# Antibody substitutions against an ArsR-family regulator

The target is a helix-turn-helix transcriptional regulator of the ArsR family from Geotalea, possibly one domain of the full protein.

Target sequence: MTVEEQALLIRILGHPVRLRIVTELGDRCVCVKEMWQHLCLPQAVVSQHLKVLKESGIVTARREGTRVCYSLQAELMAELVTVLSPRKVPAPCASDPSGRQ

Starting antibody Fv: VH: EVQLQESGPSLVKPSQTLSLTCSVTGDFDDEDDWSWIRKFPGNKLEYMGYIFYDGSGGYHPSLKSRISITRDTSKNQHYLQLSSVTTEDTATYYCANDSLRYWGEGTLVTVSA VL: DIVLTQSPATLSVTPGDSVSLSCRASQSIDVGLHWYQQKSHESPRLLIKYIVLRNSGIPSRFSGSGSGTDFTLSINSVETEDFGMYFCQQGYSPPYTFGGGTKLEIK

Predicted starting complex, target first:
């Protein structure tokens, strides 16, 4: 992933409803009806945010009979956790730090 | 891998109801949205409305009193009805699926006496 | 209703030039900005979703940037097949709306 794509995915996760959906999913596969009931949110609101999460690749959908269930894309989530983890990198020598931008 | 085809009349008289069908074939995901968009002369695009797999959806407010978007999942079709048309409804009509990722070829509908 | 203003209305370039097309929203649309290409006698084609995510099969010379209200589609080294209309679209708040388009034409 590019830095721009990583930043977008972090921004997408930064919405309270989408973060609650991700937390509800955890390492499970959760069907849509259970999700809006558990979150106490209108179906249309949950569906709108699930669409954003699916289209960005953060969640995947699977049909189970007549139901649609969602799970986190584990490899993508692991990559984001790695990006956010503290790291120790030697400072570049003599760079122009132009930090006002 | 997903094909969409609009069908319906190319000429409609004022005050009548415009009815279009979108047939969807191929390897599509039917838990996403199905949408109608139109392009006016002069290259202006209007998002007319959409419907999700669960039957929920929304319409452009300017069309809300005269638009209906419905679906038949057993036939993989969704439908547009626009009542009380005028010459201002002359446009190329597109259906689309998967958040406008897949588009039909479009069908020109002319409203004239 | 969220108005999307695209500029310029027409952009005349020579193949090989690099260009930027602007889309400005009347209010914040979060990440919900998408870009489409439409060539003569063709249906629109999704280029970029959510500001930066290229759709499958879109060449890497197309890239998107921006945030909030100001968005840019960039084409690095325009090819002859790139001429046509470009539209931005917001999918953040109903009613969803399109910009007025930018025509990319050969100089």
């Amino acid at each position: 992933m590019t830095v721009e794509e990583q930043a977008l995915l972090i921004r997408i996760l930064g919405h309270p409803v989408r973060l609650r959906i991700v937390t509800e999913l955890g390492d499970r596969c959760v069907c849509v009806k259970e999700m809006w009931q558990h979150l106490c949110l209108p179906q249309a609101v949950v569906s709108q945010h699930l669409k954003v999460l699916k289209e960005s690749g953060i969640v995947t959908a699977r049909r189970e009979g007549t139901r649609v269930c969602y799970s986190l894309q584990a490899e993508l989530m692991a990559e984001l956790v790695t990006v956010l983890s503290p790291r120790k990198v030697p400072a570049p020598c003599a760079s122009d730090p132009s930090g006002r931008q | 891998e997903v094909q969409l085809q609009e069908s319906g009349p190319s000429l409609v008289k004022p005050s009548q109801t415009l009815s279009l069908t979108c047939s969807v074939t191929g390897d599509f995901d039917d838990e996403d949205d199905w949408s109608w968009i139109r392009k006016f002369p002069g290259n202006k695009l209007e998002y007319m409305g959409y419907i999700f797999y669960d039957g929920s959806g929304g319409y452009h407010p300017s069309l809300k009193s005269r638009i209906s978007i419905t679906r038949d999942t057993s036939k993989n079709q969704h439908y547009l009805q626009l009542s009380s048309v005028t010459t201002e409804d002359t446009a190329t009509y597109y259906c689309a699926n998967d958040s406008l990722r897949y588009w039909g070829e479009g069908t020109l509908v002319t409203v004239s006496a | 209703d969220i108005v999307l203003t695209q500029s310029p209305a027409t952009l005349s370039v020579t193949p090989g030039d690099s260009v930027s097309l602007s889309c400005r929203a009347s209010q914040s649309i979060d990440v919900g900005l998408h870009w489409y290409q439409q060539k003569s006698h063709e249906s629109p084609r999704l280029l970029i979703k959510y500001i930066v995510l290229r759709n499958s099969g879109i060449p890497s010379r197309f890239s998107g940037s921006g945030s909030g209200t100001d968005f840019t589609l960039s084409i690095n080294s325009v090819e002859t097949e790139d001429f046509g209309m470009y539209f931005c679209q917001q999918g953040y708040s109903p009613p969803y709306t399109f910009g007025g388009g930018t025509k990319l034409e050969i100089k």

The site covers the first helix (E4, E5, L8, R11, I12), nearby R18, a helical stretch from Q43 to S56, and strands bearing R63, V68 and Y70. Antibody residues are marked heavy or light and numbered sequentially along each chain; unmarked residues are the target's. All structures and changes in binding here come from calculation, not experiment. Each mutant is built on and compared with the baseline, the best design so far.

## Acidic loops and the first helix

The first mutant combines heavy D32K with light V52A. The aspartate grazes K51 and K54, while the valine packs against E4, E5 and L8. The pair is predicted to be tolerated, without improving the baseline. The lysine only brushes K54, and the alanine retains E4 and L8. Heavy position 32 probably contributes little here, since even charge reversal passes.

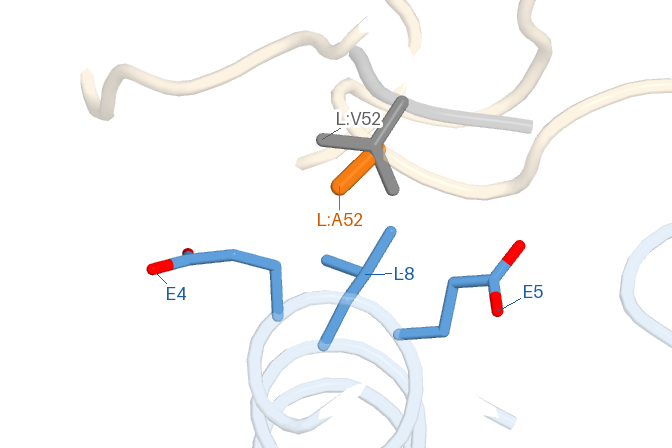
Light V52A beside E4, E5 and L8, with the old side chain gray, the new one orange and target residues blue, as in the other close-ups. Throughout, dashed lines are the polar contacts of just the one model drawn; the text goes by what most predictions agree on, which may be fewer bonds.

Next comes heavy D54Q/S99H with light V31Y/L53Q. Heavy D54 hydrogen-bonds to Q43, and heavy S99 to K51 and E55; light V31 rests on L8, R11 and I12, and light L53 on E5, L8 and S56. This mutant underperforms severely in silico. No reliable binding mode emerges, so contacts cannot identify the cause.

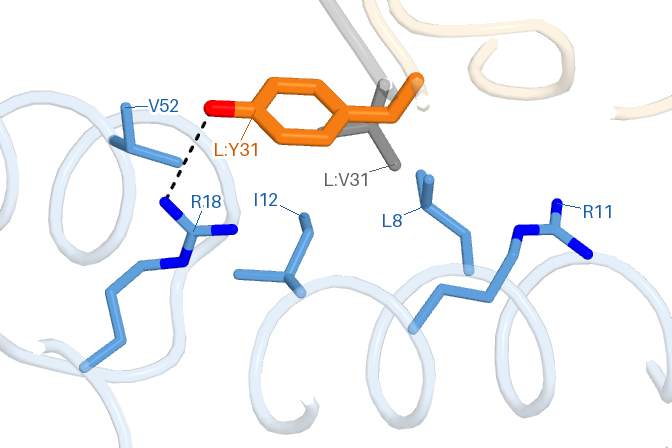
Light V31Y with L8, R11, I12, R18 and V52.

Heavy D32H/D54L replaces the aspartate skimming K51 and K54 and the one bonded to Q43. The calculation finds the change neutral, and the baseline stands. The histidine lies against K54, while the leucine packs on W36 and Q43 and bonds to Q43 through the backbone. New packing may offset a lost bridge between heavy D29 and K54.

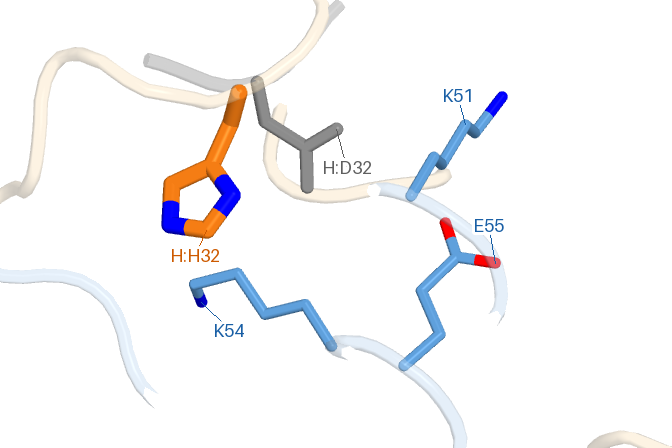
Heavy D32H near K51, K54 and E55.

Heavy D30Q and light D30Q neutralize aspartates that form salt bridges with R63 and R18, respectively. Together they are predicted to diminish binding. The heavy glutamine scarcely reaches R63, and the light one has no stable partner. Lost charge pairing is the likely cost, though the two sites cannot be separated.

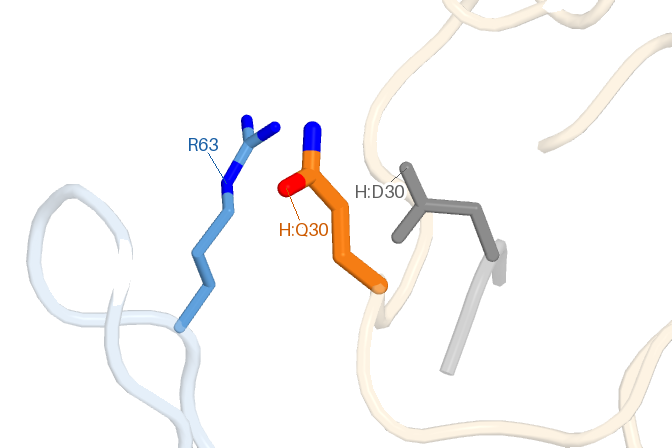
Heavy D30Q beside R63.

Heavy E31D with light V52L shortens an acid lying on V68 and enlarges the side chain against E4, E5 and L8. The calculation favors this mutant, which becomes the baseline. Heavy D31 keeps V68 while adding a salt bridge to K54 and a hydrogen bond to Y70; light L52 keeps the valine's partners. The shorter acid may place its charge better, although the leucine could share the credit.

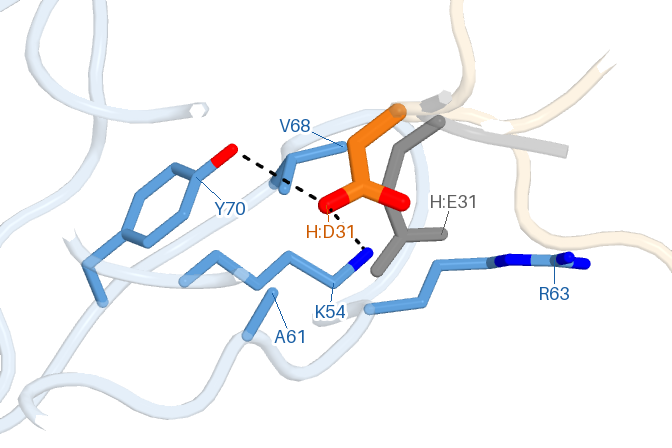
Heavy E31D among K54, A61, R63, V68 and Y70.

## The central helix and the strands

Heavy D32Y/F52L/D54N/S99R spans all three heavy loops. In this baseline, heavy D32 bridges K51 and K54, heavy F52 packs on S47 and Q48, heavy D54 bonds to Q43 and S47, and heavy S99 touches E55. The set is predicted to be very damaging. The antibody shifts, and of the new residues only the arginine holds steady contacts, with K51 and E55. Bridges to R63 and K54 disappear, suggesting that the heavy chain loses its seating.

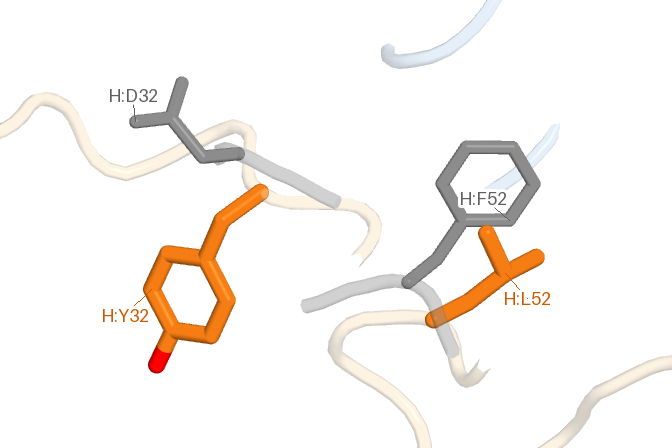
Heavy D32Y and F52L, with the old binder laid onto the new pose and no target residue close enough to draw.

Heavy D29N with light V31Y alters an aspartate paired with K54 and a valine on L8 and R11. The combination is predicted to be harmless but no advance, so it is not kept. The tyrosine covers L8, R11 and I12 and hydrogen-bonds to R18, while the asparagine makes a backbone-to-backbone bond with R63. These gains may be cancelled as heavy D30 and D31 lose their salt bridges.

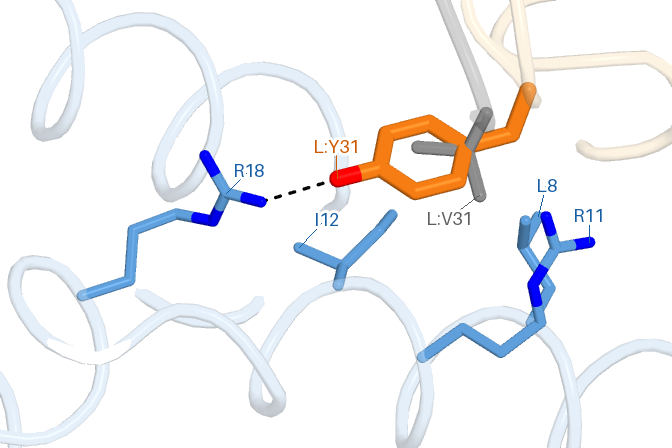
Light V31Y against L8, R11, I12 and R18.

Heavy D31S with light L52Y replaces the aspartate touching K54, V68 and Y70 and the leucine on E4, E5 and L8. The mutant is disfavored by the calculation. The serine keeps V68 but offers K54 only a hydrogen bond, the tyrosine just skims E4 and L8, and heavy D32 and D98 lose their bridges to K51. Weaker charge pairing and a poorly fitting ring are both plausible causes.

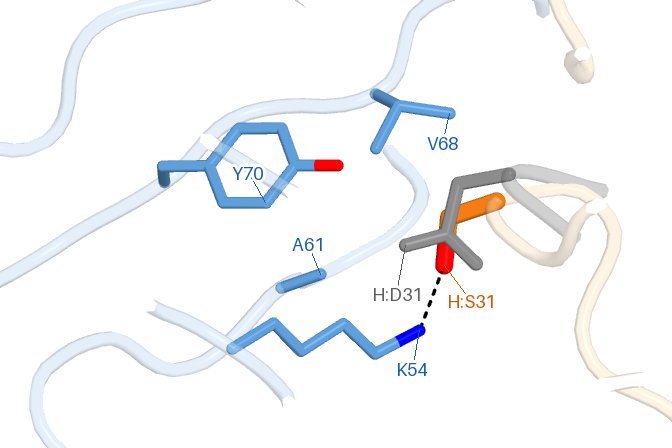
Heavy D31S with K54, A61, V68 and Y70.

Heavy D29N/D30P/Y53S is then combined with light V31Y. The aspartates pair with K54 and R63, heavy Y53 grazes V32, and the valine sits on L8 and R11. This set is predicted to boost binding and becomes the baseline. Heavy N29 packs on V68 and bonds to Y70, heavy P30 lies on R63 and V68, and heavy S53 brushes Q43. Light Y31 again reaches I12 and R18, and heavy D98 bridges K54 as heavy D31 lets go.

Because heavy D29N with light V31Y was neutral, the gain appears to need the proline, the serine or both. Proline may stiffen the loop against the strands, making the R63 salt bridge dispensable.

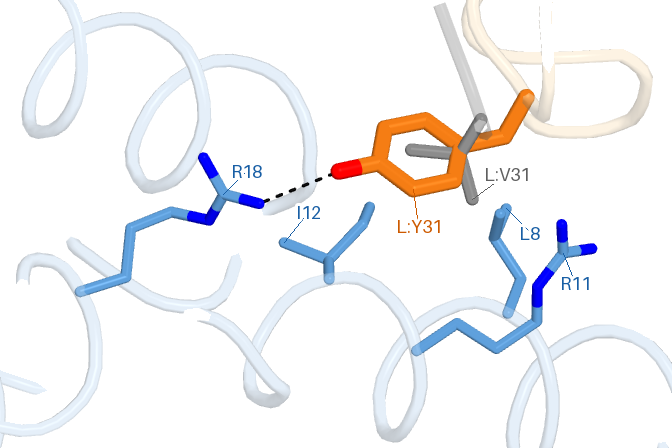
Light V31Y alongside L8, R11, I12 and R18.

Heavy D27K/D31L/S99R with light L52I follows. Heavy D27 skims R63, heavy D31 bonds to Y70, heavy S99 bonds to E55, and light L52 covers E4, E5 and L8. The predicted effect is strongly harmful, and no dependable complex is modelled. Added positive charge may suit this lysine- and arginine-rich surface poorly, but no contacts are available to confirm that.

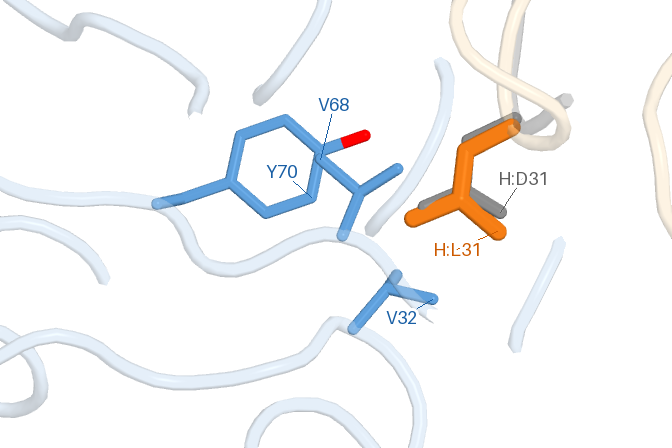
Heavy D31L near V32, V68 and Y70, with the mutant laid onto the earlier design's pose.

## The rim of the site

Heavy D54S with light G32Y changes an aspartate resting on Q43 and a glycine with no stable target contact. The mutant outperforms the baseline in silico and replaces it. The serine still rests on Q43, and the tyrosine only brushes R18 and V52. These small contact changes do not explain the gain.

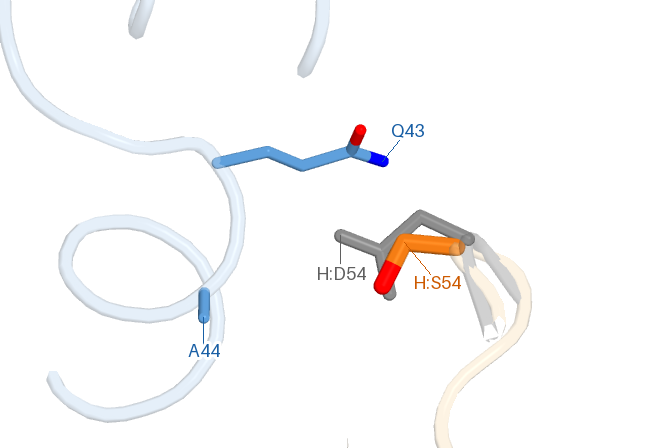
Heavy D54S beside Q43 and A44.

## The third heavy loop and its surroundings

Heavy D98Y with light Y31I replaces the aspartate bridging K54 and the tyrosine that covers L8, R11 and I12 and bonds to R18. The calculation strongly disfavors the pair. Heavy Y98 packs on K51, and the isoleucine keeps the first-helix contacts but loses R18. Heavy N29 and D31 also release Y70, so losing the K54 bridge may unsettle the neighboring loop.

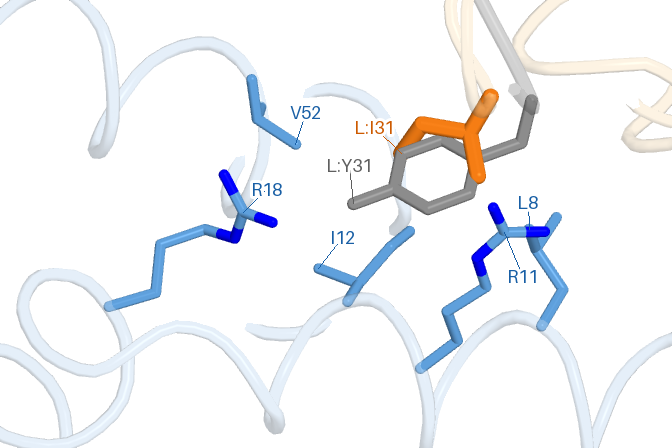
Light Y31I with L8, R11, I12, R18 and V52.

Heavy S99K with light Y31E puts charges in place of the serine against E55 and that same tyrosine. Binding is predicted to diminish sharply, with no credible arrangement found. Lysine might crowd the space near K51, and glutamate is a poor chemical match for L8 and I12.

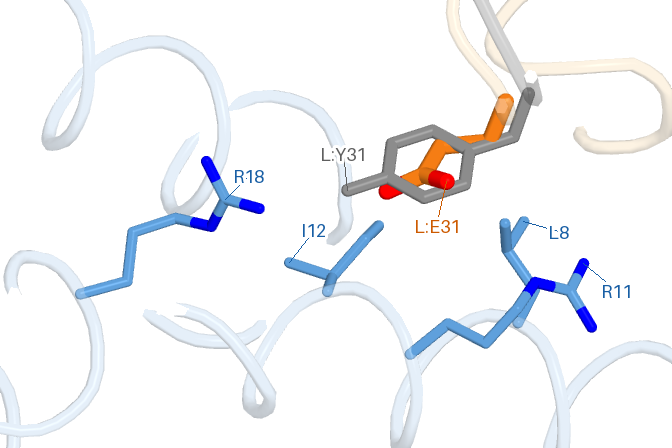
Light Y31E near L8, R11, I12 and R18.

Heavy P30W/S99W enlarges the proline on R63 and V68 and the serine on E55. This is predicted to be highly damaging. Heavy W30 finds no lasting partner, heavy W99 packs on K51, and the heavy D31 bond to Y70 and heavy S54 contact with Q43 vanish. The bulky rings probably displace the loops.

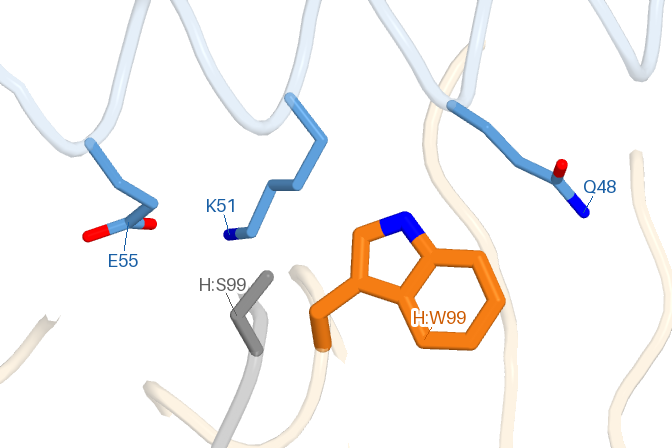
Heavy S99W among Q48, K51 and E55.

Heavy D27S/D32L/S56L is paired with light L53Y. Heavy D27 and S56 graze R63 and A44, respectively, heavy D32 bridges K54, and light L53 packs on E5, L8 and S56. The mutant underperforms badly in silico and yields no trustworthy complex. Crowding at the first helix is possible; the lost bridge is an uncertain explanation, since heavy position 32 accepted lysine and histidine in the starting design.

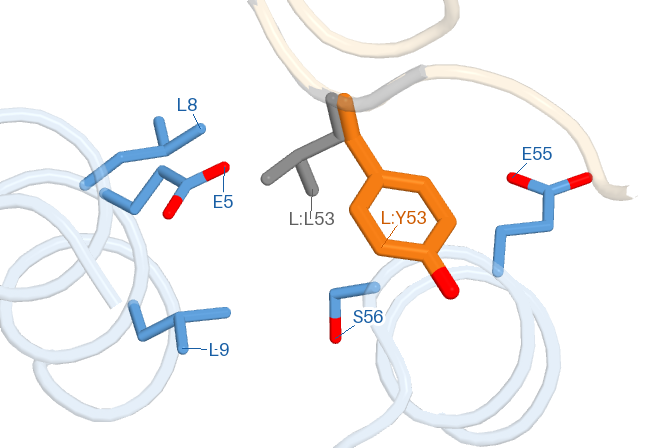
Light L53Y near E5, L8, L9, E55 and S56, with the mutant laid onto the earlier design's pose.

Heavy S99K with light Y32L changes the serine touching E55 and the tyrosine skimming R18 and V52. The pair is predicted to be very harmful, again without a reliable binding mode. Every mutant that enlarges heavy S99 fares far worse, which suggests limited room, although each carries other substitutions too.

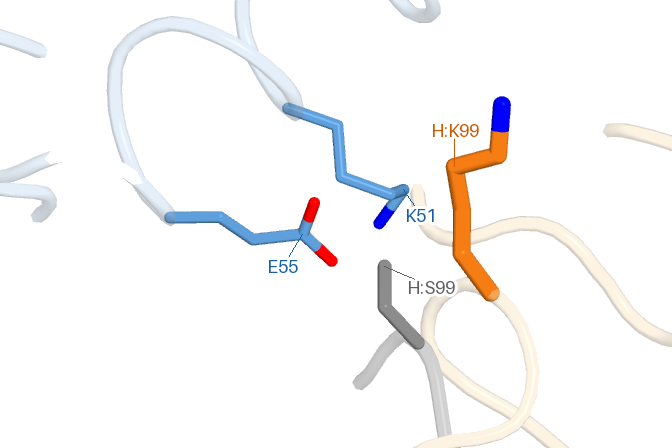
Heavy S99K beside K51 and E55.

## What the target wants

The best design carries heavy D29N/D30P/E31D/Y53S/D54S and light V31Y/G32Y/V52L. The calculation favors it strongly over the start and models its interface with confidence.

Final design: VH: EVQLQESGPSLVKPSQTLSLTCSVTGDFNPDDDWSWIRKFPGNKLEYMGYIFSSGSGGYHPSLKSRISITRDTSKNQHYLQLSSVTTEDTATYYCANDSLRYWGEGTLVTVSA VL: DIVLTQSPATLSVTPGDSVSLSCRASQSIDYYLHWYQQKSHESPRLLIKYILLRNSGIPSRFSGSGSGTDFTLSINSVETEDFGMYFCQQGYSPPYTFGGGTKLEIK

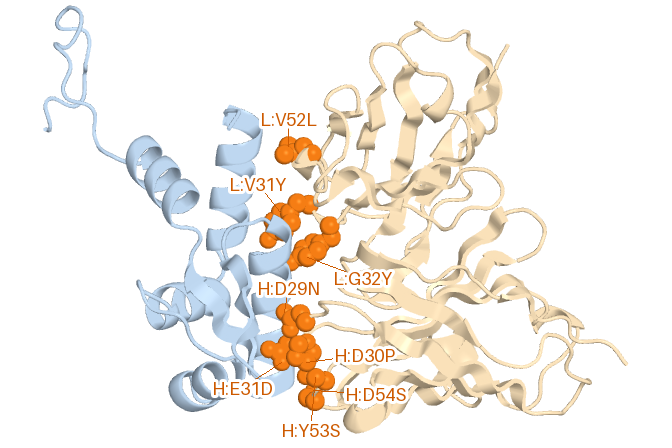
The whole final complex, with the target pale blue, the binder pale orange and side chains that differ from the start as orange spheres.

The predictions favor acids facing the central lysines: heavy D33 for K51, and heavy D32 and D98 for K54. Along the strands, they favor compact residues, with heavy P30 on R63 and V68 and heavy N29 and D31 hydrogen-bonding to Y70. Heavy F52 and S54 pack on Q48 and Q43.

On the first helix, the preferred arrangement places light L52 and L53 over L8, with light D30 pairing with R11. Light Y31 supplies both a ring for L8 and I12 and a hydroxyl for R18, while light K49 and Y50 hold the region around E55.

The calculations argue against large or basic residues at heavy 99, bulky aromatics at heavy 30 or 98 and light 52 or 53, and neutralizing both D30 residues with glutamine. Because every substitution is tested in combination, these position-by-position preferences remain inferences.